# Tuning a nanobody against a putative pre-16S rRNA nuclease

The target is a putative pre-16S rRNA nuclease from the Parcubacteria group.

Target sequence: MVILGLDYGDRYVGVALTDPDGEFTYRFGTIDQKRDDVLEEVQILIEEESVKKIVVGMPQGLRANETEQTQKTRAFVERLREEFGDTIELAEQTEIFSSAEARRIIEEEGGRKEEEHAEAARLVLESYIKKEIIKK

Starting nanobody, numbered sequentially rather than by an antibody scheme: QVQLQESGGGLVQPGGSLRLSCIASGRTDSINNMGWFRQVPGKERTFVSGIEWGSGSTYYVNSVKGRFTISRDRAKNTVYLQMNSLKPEDTAVYYCAARLLGTVRSYWGQGTQVTVSS

Co-folded model of the target and the binder:
Amino acid sequence: MVILGLDYGDRYVGVALTDPDGEFTYRFGTIDQKRDDVLEEVQILIEEESVKKIVVGMPQGLRANETEQTQKTRAFVERLREEFGDTIELAEQTEIFSSAEARRIIEEEGGRKEEEHAEAARLVLESYIKKEIIKK
Amino acid sequence: QVQLQESGGGLVQPGGSLRLSCIASGRTDSINNMGWFRQVPGKERTFVSGIEWGSGSTYYVNSVKGRFTISRDRAKNTVYLQMNSLKPEDTAVYYCAARLLGTVRSYWGQGTQVTVSS
């Protein structure tokens, strides 16, 4: 099955996908929320890529006030559930330093900021898949 | 906003090689990534290979790793797919795709037929 990975932020949403067999993950792109509605873009991805599951990275905060991004991300997940929850399975993947790790990777490759968001989504998706394999 | 033109398809024997090209025109200064997909009649279009326009990082589906090589020439706004050790199961219409910065919507070429047959 194709799984969609999302790295939600205030302006940019990073996007990664699995192959149809769920064996590898790849960066797909980034949604600029100042230009496009994120739910509309996710709907297009679901249809065009035959997505069956969405995994959203959940920022790991150790303090309540550090969870502002976590609260925004949970609100986003609730919007996804309201719009797609009848047909798409939703999961959350706790992320620790995924954005910092993605930045390091992209800087070593000489890449652009756009690639950082998508790489963060890919790392979230990769972590999710590894956990699901271990559970079996 | 971006137009894509594929070329390089054709008929080849198993074990042979082909090189696909895709030239982008229009808003090429905003290209984020490009790639190749393929479609067999009666099936959905599937990912083959992709390349990040900035970093040059490459991706391949497992069935083509080691046989196909994607590359880019940013000066010519062109992406290439070198296909070696071709197999009958590689027979498909190959589509070039591009995605621009700030969106996940894809722009598609018209497709080029690759046929691998003995």

Every structure and every effect on binding here comes from computation, not experiment.

## 1. N33→G + S57→V + Y59→F

Q: The binder's N33 hydrogen-bonds to the backbone of target F28, and S57 to target E109. Its Y59 rests against target Y26 and R27, bonding to the latter. How does N33→G + S57→V + Y59→F affect complex formation?

A: Complex formation is predicted to be disfavoured, so the starting design remains our template. No reliable pose emerges. Each swap removes a hydrogen-bonding group, which may explain the loss, but none can be singled out.

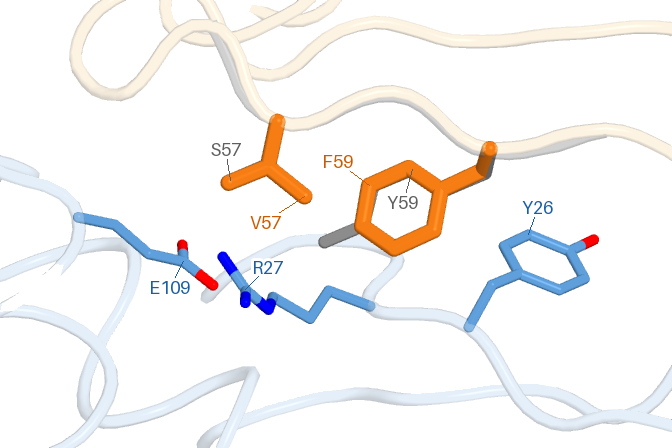
Y59→F and S57→V on the template's pose near target Y26, R27 and E109, with old side chains gray, new ones orange and target residues blue. In every panel, a dashed line is a polar contact in that particular model; a bond that most other predictions lack is treated as absent in the text.

## 2. T58→S

Q: The binder's T58, in CDR2, has no lasting contact with the target. Would T58→S hurt binding?

A: No, the prediction shows no real effect. Serine makes no steady contact either, so the lost methyl group probably matters little. The template keeps threonine.

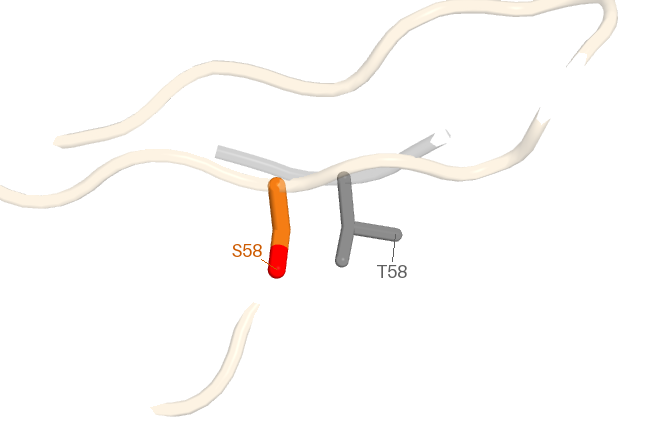
T58→S, with no target residue near enough to draw.

## 3. S55→D + S57→N + R99→Y

Q: In CDR2, S55 lies against target E109 and hydrogen-bonds to target E115, while S57 bonds to E109. In CDR3, R99 leans on target F28. What does S55→D + S57→N + R99→Y do to binding?

A: It impairs predicted binding and leaves the pose uncertain. An aspartate beside two glutamates could be repelled, though the other swaps may contribute.

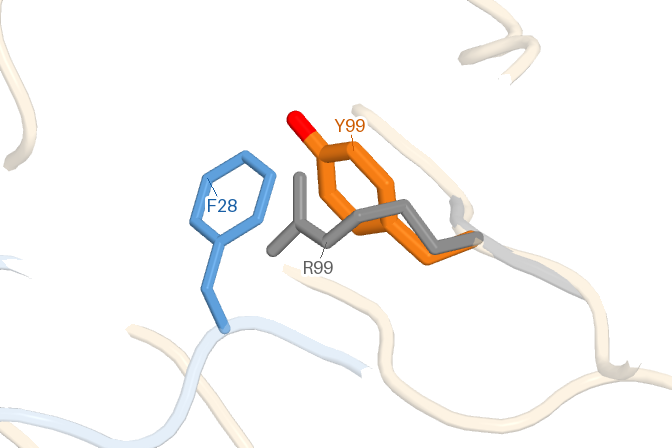
R99→Y laid onto the template's pose beside target F28.

## 4. R99→W

Q: This mutant changes only the CDR3 arginine that rests on target F28. Where does R99→W land relative to the template?

A: Below it in predicted binding, with no dependable pose. Pairing two aromatic rings sounds attractive, but this site may need arginine's flexibility or positive charge.

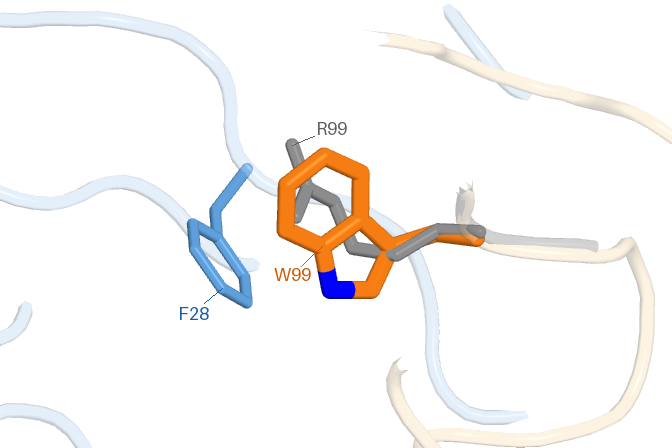
R99→W laid onto the template's pose beside target F28.

## 5. G102→N

Q: G102, in CDR3, forms a backbone-to-backbone hydrogen bond with target D32. Does G102→N do anything to binding at all?

A: Not really: it is predicted to be neutral, and is not kept. The asparagine's backbone bonds to target R35 instead, perhaps an even trade.

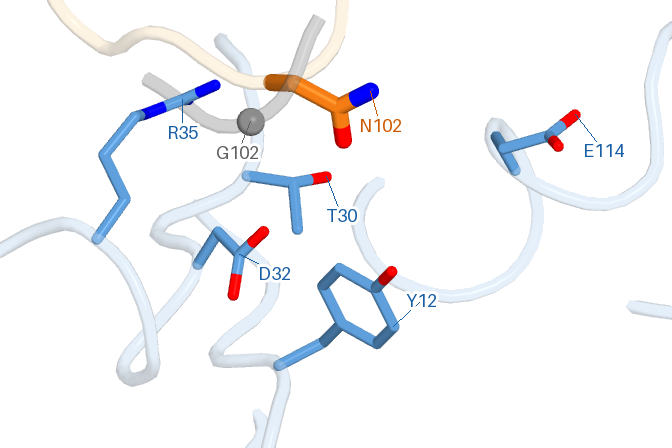
G102→N with target Y12, T30, D32, R35 and E114.

## 6. E52→Q + L101→V + G102→D

Q: E52, in CDR2, sits against target R27 and the like-charged E115. In CDR3, L101 touches target E114 and bonds through its backbone to target R35, while G102 pairs with target D32. Does E52→Q + L101→V + G102→D make the binder stickier?

A: Yes, it is predicted to be far stickier, and becomes the template. The pose shifts. Q52 stays against target R27 and bonds to its backbone. V101 meets target E115 and makes a backbone hydrogen bond to target T30, while D102's backbone bonds to R35.

CDR1 adjusts too: D29 gains a backbone bond to target R112, and N32 bonds to the backbone of target R27 and F28, as N33 loses its bond to F28. Relieving the repulsion at position 52 plausibly helps, but the three swaps share the credit.

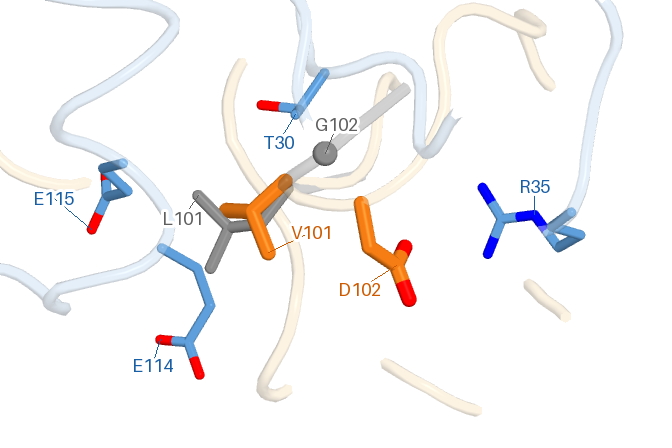
L101→V and G102→D near target T30, R35, E114 and E115, with the old binder laid onto the new pose.

## 7. G54→A

Q: G54, in CDR2, only grazes target E109. What should G54→A do to complex formation?

A: Complex formation is predicted to be favoured, and the swap joins the template. Alanine brushes target R27, E109, G111 and E115, and binder V101 now reaches target R112. The added methyl group may fill a small gap or steady the loop.

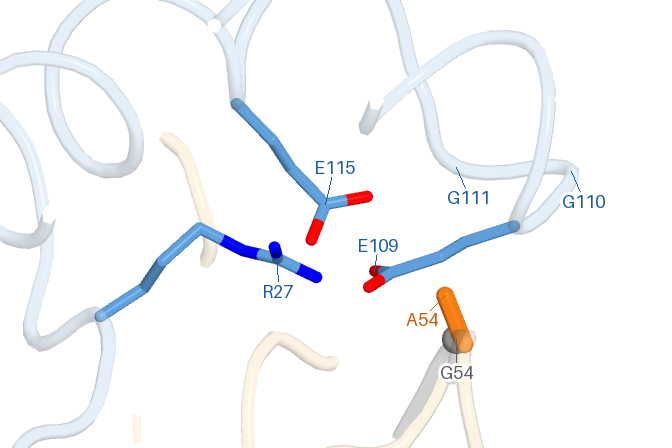
G54→A among target R27, E109, G110, G111 and E115.

## 8. S30→D + R99→K + L100→Y

Q: In CDR1, S30 lightly touches target R112. In CDR3, R99 rests on target F28 and now forms a salt bridge with target E49, while L100 skims target F28 and G29. Would S30→D + R99→K + L100→Y hurt binding?

A: Yes, it is predicted to hurt badly, and the binder cannot be placed with confidence. Lysine keeps the charge but lacks arginine's flat, multi-donor tip, and tyrosine may crowd position 100. Neither explanation is tested alone.

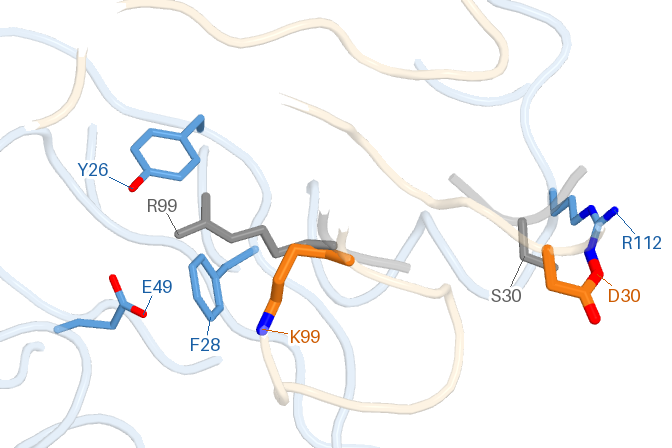
R99→K and S30→D with target Y26, F28, E49 and R112.

## 9. Y59→I

Q: In the current template, Y59 of CDR2 lies against target F24 and Y26. What does Y59→I do to binding?

A: It impairs modelled binding. Isoleucine still touches both rings and adds target D19, so lost partners are not the explanation. A branched side chain may simply fit this aromatic patch less well than a flat ring.

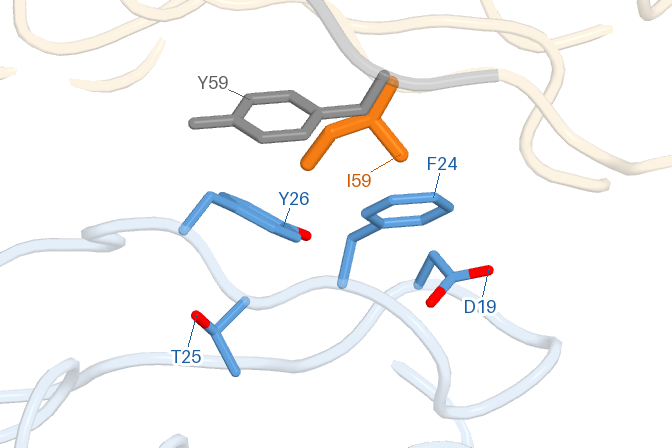
Y59→I beside target D19, F24, T25 and Y26.

## 10. D102→S

Q: The binder's D102 bonds through its backbone to target R35. Where does D102→S land relative to the template?

A: Below it, by prediction. Serine keeps that bond, while binder V101 gains a backbone-to-backbone bond with target T30 but loses touch with target R112. Aspartate's negative charge may be useful near R35, even without a modelled salt bridge.

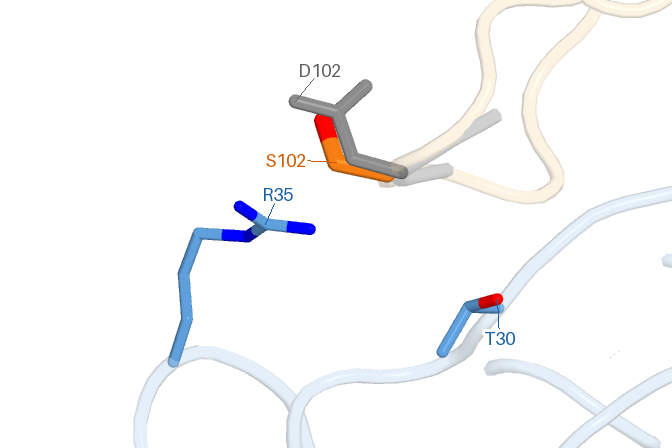
D102→S with target T30 and R35.

## 11. Y59→W

Q: The binder's Y59 still sits on target F24 and Y26. Does Y59→W do anything to binding?

A: Yes, it strengthens predicted binding and is carried forward. Tryptophan touches the same pair, and the gain comes despite framework N62 losing hydrogen bonds to target D21 and E23. A broader ring probably covers the patch better, consistent with isoleucine's poorer showing.

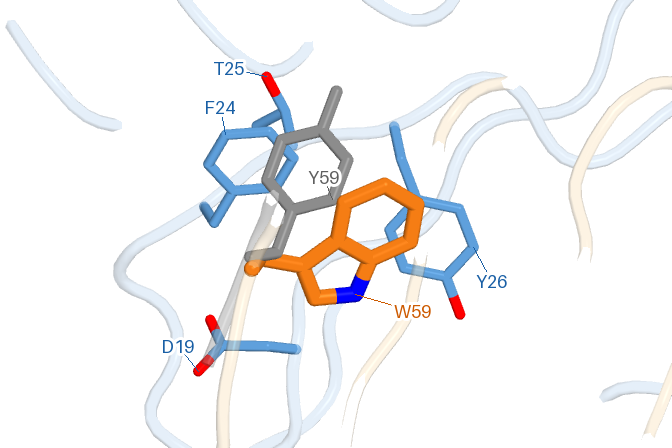
Y59→W beside target D19, F24, T25 and Y26.

## 12. Q52→Y + W59→Y + D102→G

Q: The binder's Q52 touches target R27 and bonds to its backbone, W59 covers target F24 and Y26, and D102 bonds to target R35. Does Q52→Y + W59→Y + D102→G make the binder stickier?

A: No, it is predicted to be far less sticky. All three positions keep their partners, but the pose moves. Binder N32 loses its hold on target R27 and F28, and some starting contacts return, including binder N33's bond to F28. Undoing two retained swaps while enlarging position 52 may undermine the newer pose.

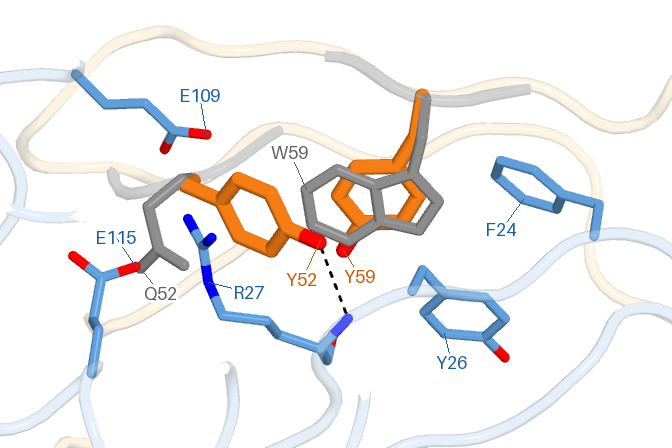
Q52→Y and W59→Y near target F24, Y26, R27, E109 and E115, with the old binder laid onto the new pose.

## 13. S55→T

Q: S55, in CDR2, nestles against target E109. How does S55→T affect complex formation?

A: Complex formation is predicted to be disfavoured, so serine stays. Threonine touches the same glutamate, and the contacts do not explain the difference.

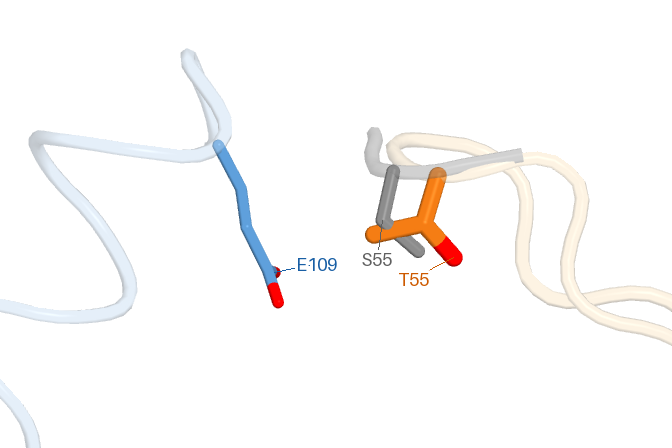
S55→T next to target E109.

## 14. W59→Y + L100→D + V104→S

Q: The binder's W59 covers target F24 and Y26, and its L100 grazes target F28 and G29. V104, in CDR3, is tucked among target V15, F28, G29, T30, I31, E41 and L45. Would W59→Y + L100→D + V104→S hurt binding?

A: Yes, a large loss is predicted, with no trustworthy pose. A polar serine in a mostly hydrophobic pocket is a likely cause, though the mutant also gives up tryptophan and adds a charge near F28.

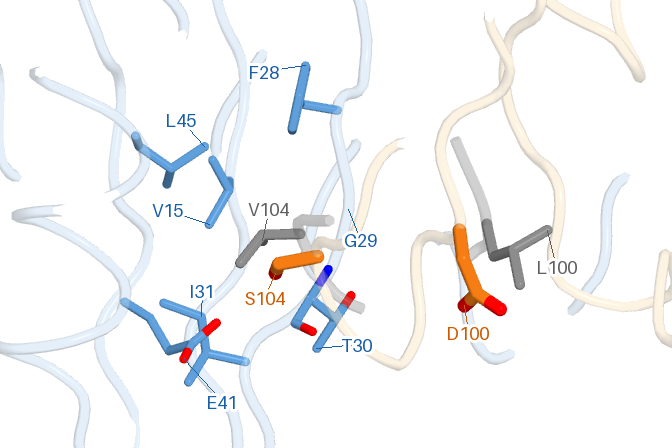
V104→S and L100→D on the template's pose, with target V15, F28, G29, T30, I31, E41 and L45.

## 15. N32→Y + V104→T + R105→Y

Q: The binder's N32 bonds to the backbone of target R27 and F28, V104 fills its pocket, and R105 forms a salt bridge with target E41. What does N32→Y + V104→T + R105→Y do to binding?

A: It severely impairs predicted binding, and no convincing pose is found. The swaps remove a hydrogen-bonding amide, put a hydroxyl at a greasy site and take away a paired charge. Any of these could contribute.

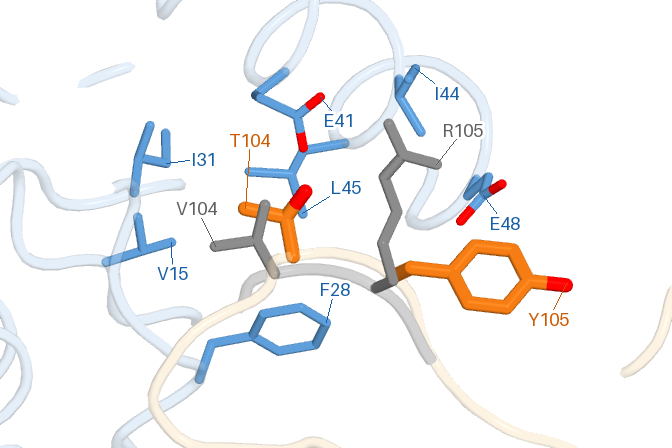
V104→T and R105→Y on the template's pose, with target V15, F28, I31, E41, I44, L45 and E48.

## What this target wants

The best design is mutant 11, which carries E52→Q + G54→A + Y59→W + L101→V + G102→D. It is predicted to bind far better than the start, with a confidently modelled interface.

Final sequence: QVQLQESGGGLVQPGGSLRLSCIASGRTDSINNMGWFRQVPGKERTFVSGIQWASGSTWYVNSVKGRFTISRDRAKNTVYLQMNSLKPEDTAVYYCAARLVDTVRSYWGQGTQVTVSS

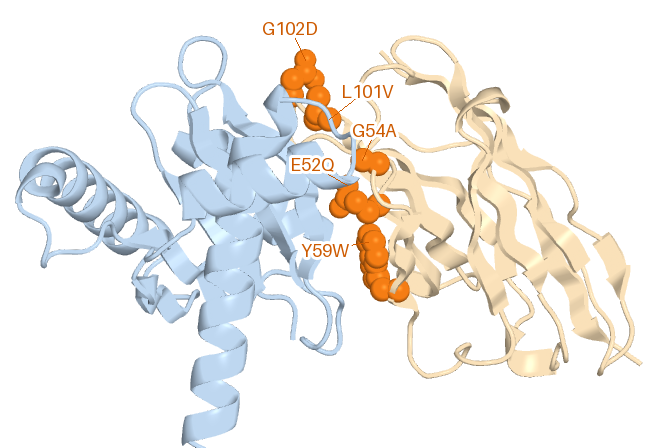
The final complex, with the target pale blue, the binder pale orange and side chains that differ from the start as orange spheres.

In CDR3, the predictions favour backbone hydrogen bonds from positions 101 to 103 to target T30 and R35, with aspartate preferred over serine at 102. Hydrophobic V104 fills the pocket around target V15, F28, I31 and L45, while binder R99 and R105 pair with target E49 and E41. The case for V104 and R105 rests on contacts and combined swaps.

Elsewhere on the binder, they favour a broad aromatic ring at 59 against target F24 and Y26, and small residues at 54 and 55, alanine and serine respectively. Neutral amides at 32 and 52 suit the backbone around target R27, though neither is tested alone.

The swaps to avoid, by prediction, are isoleucine at 59, threonine at 55 and tryptophan at 99. Combined mutants also suggest keeping polar groups out of position 104, and acidic side chains away from target E109 and E115.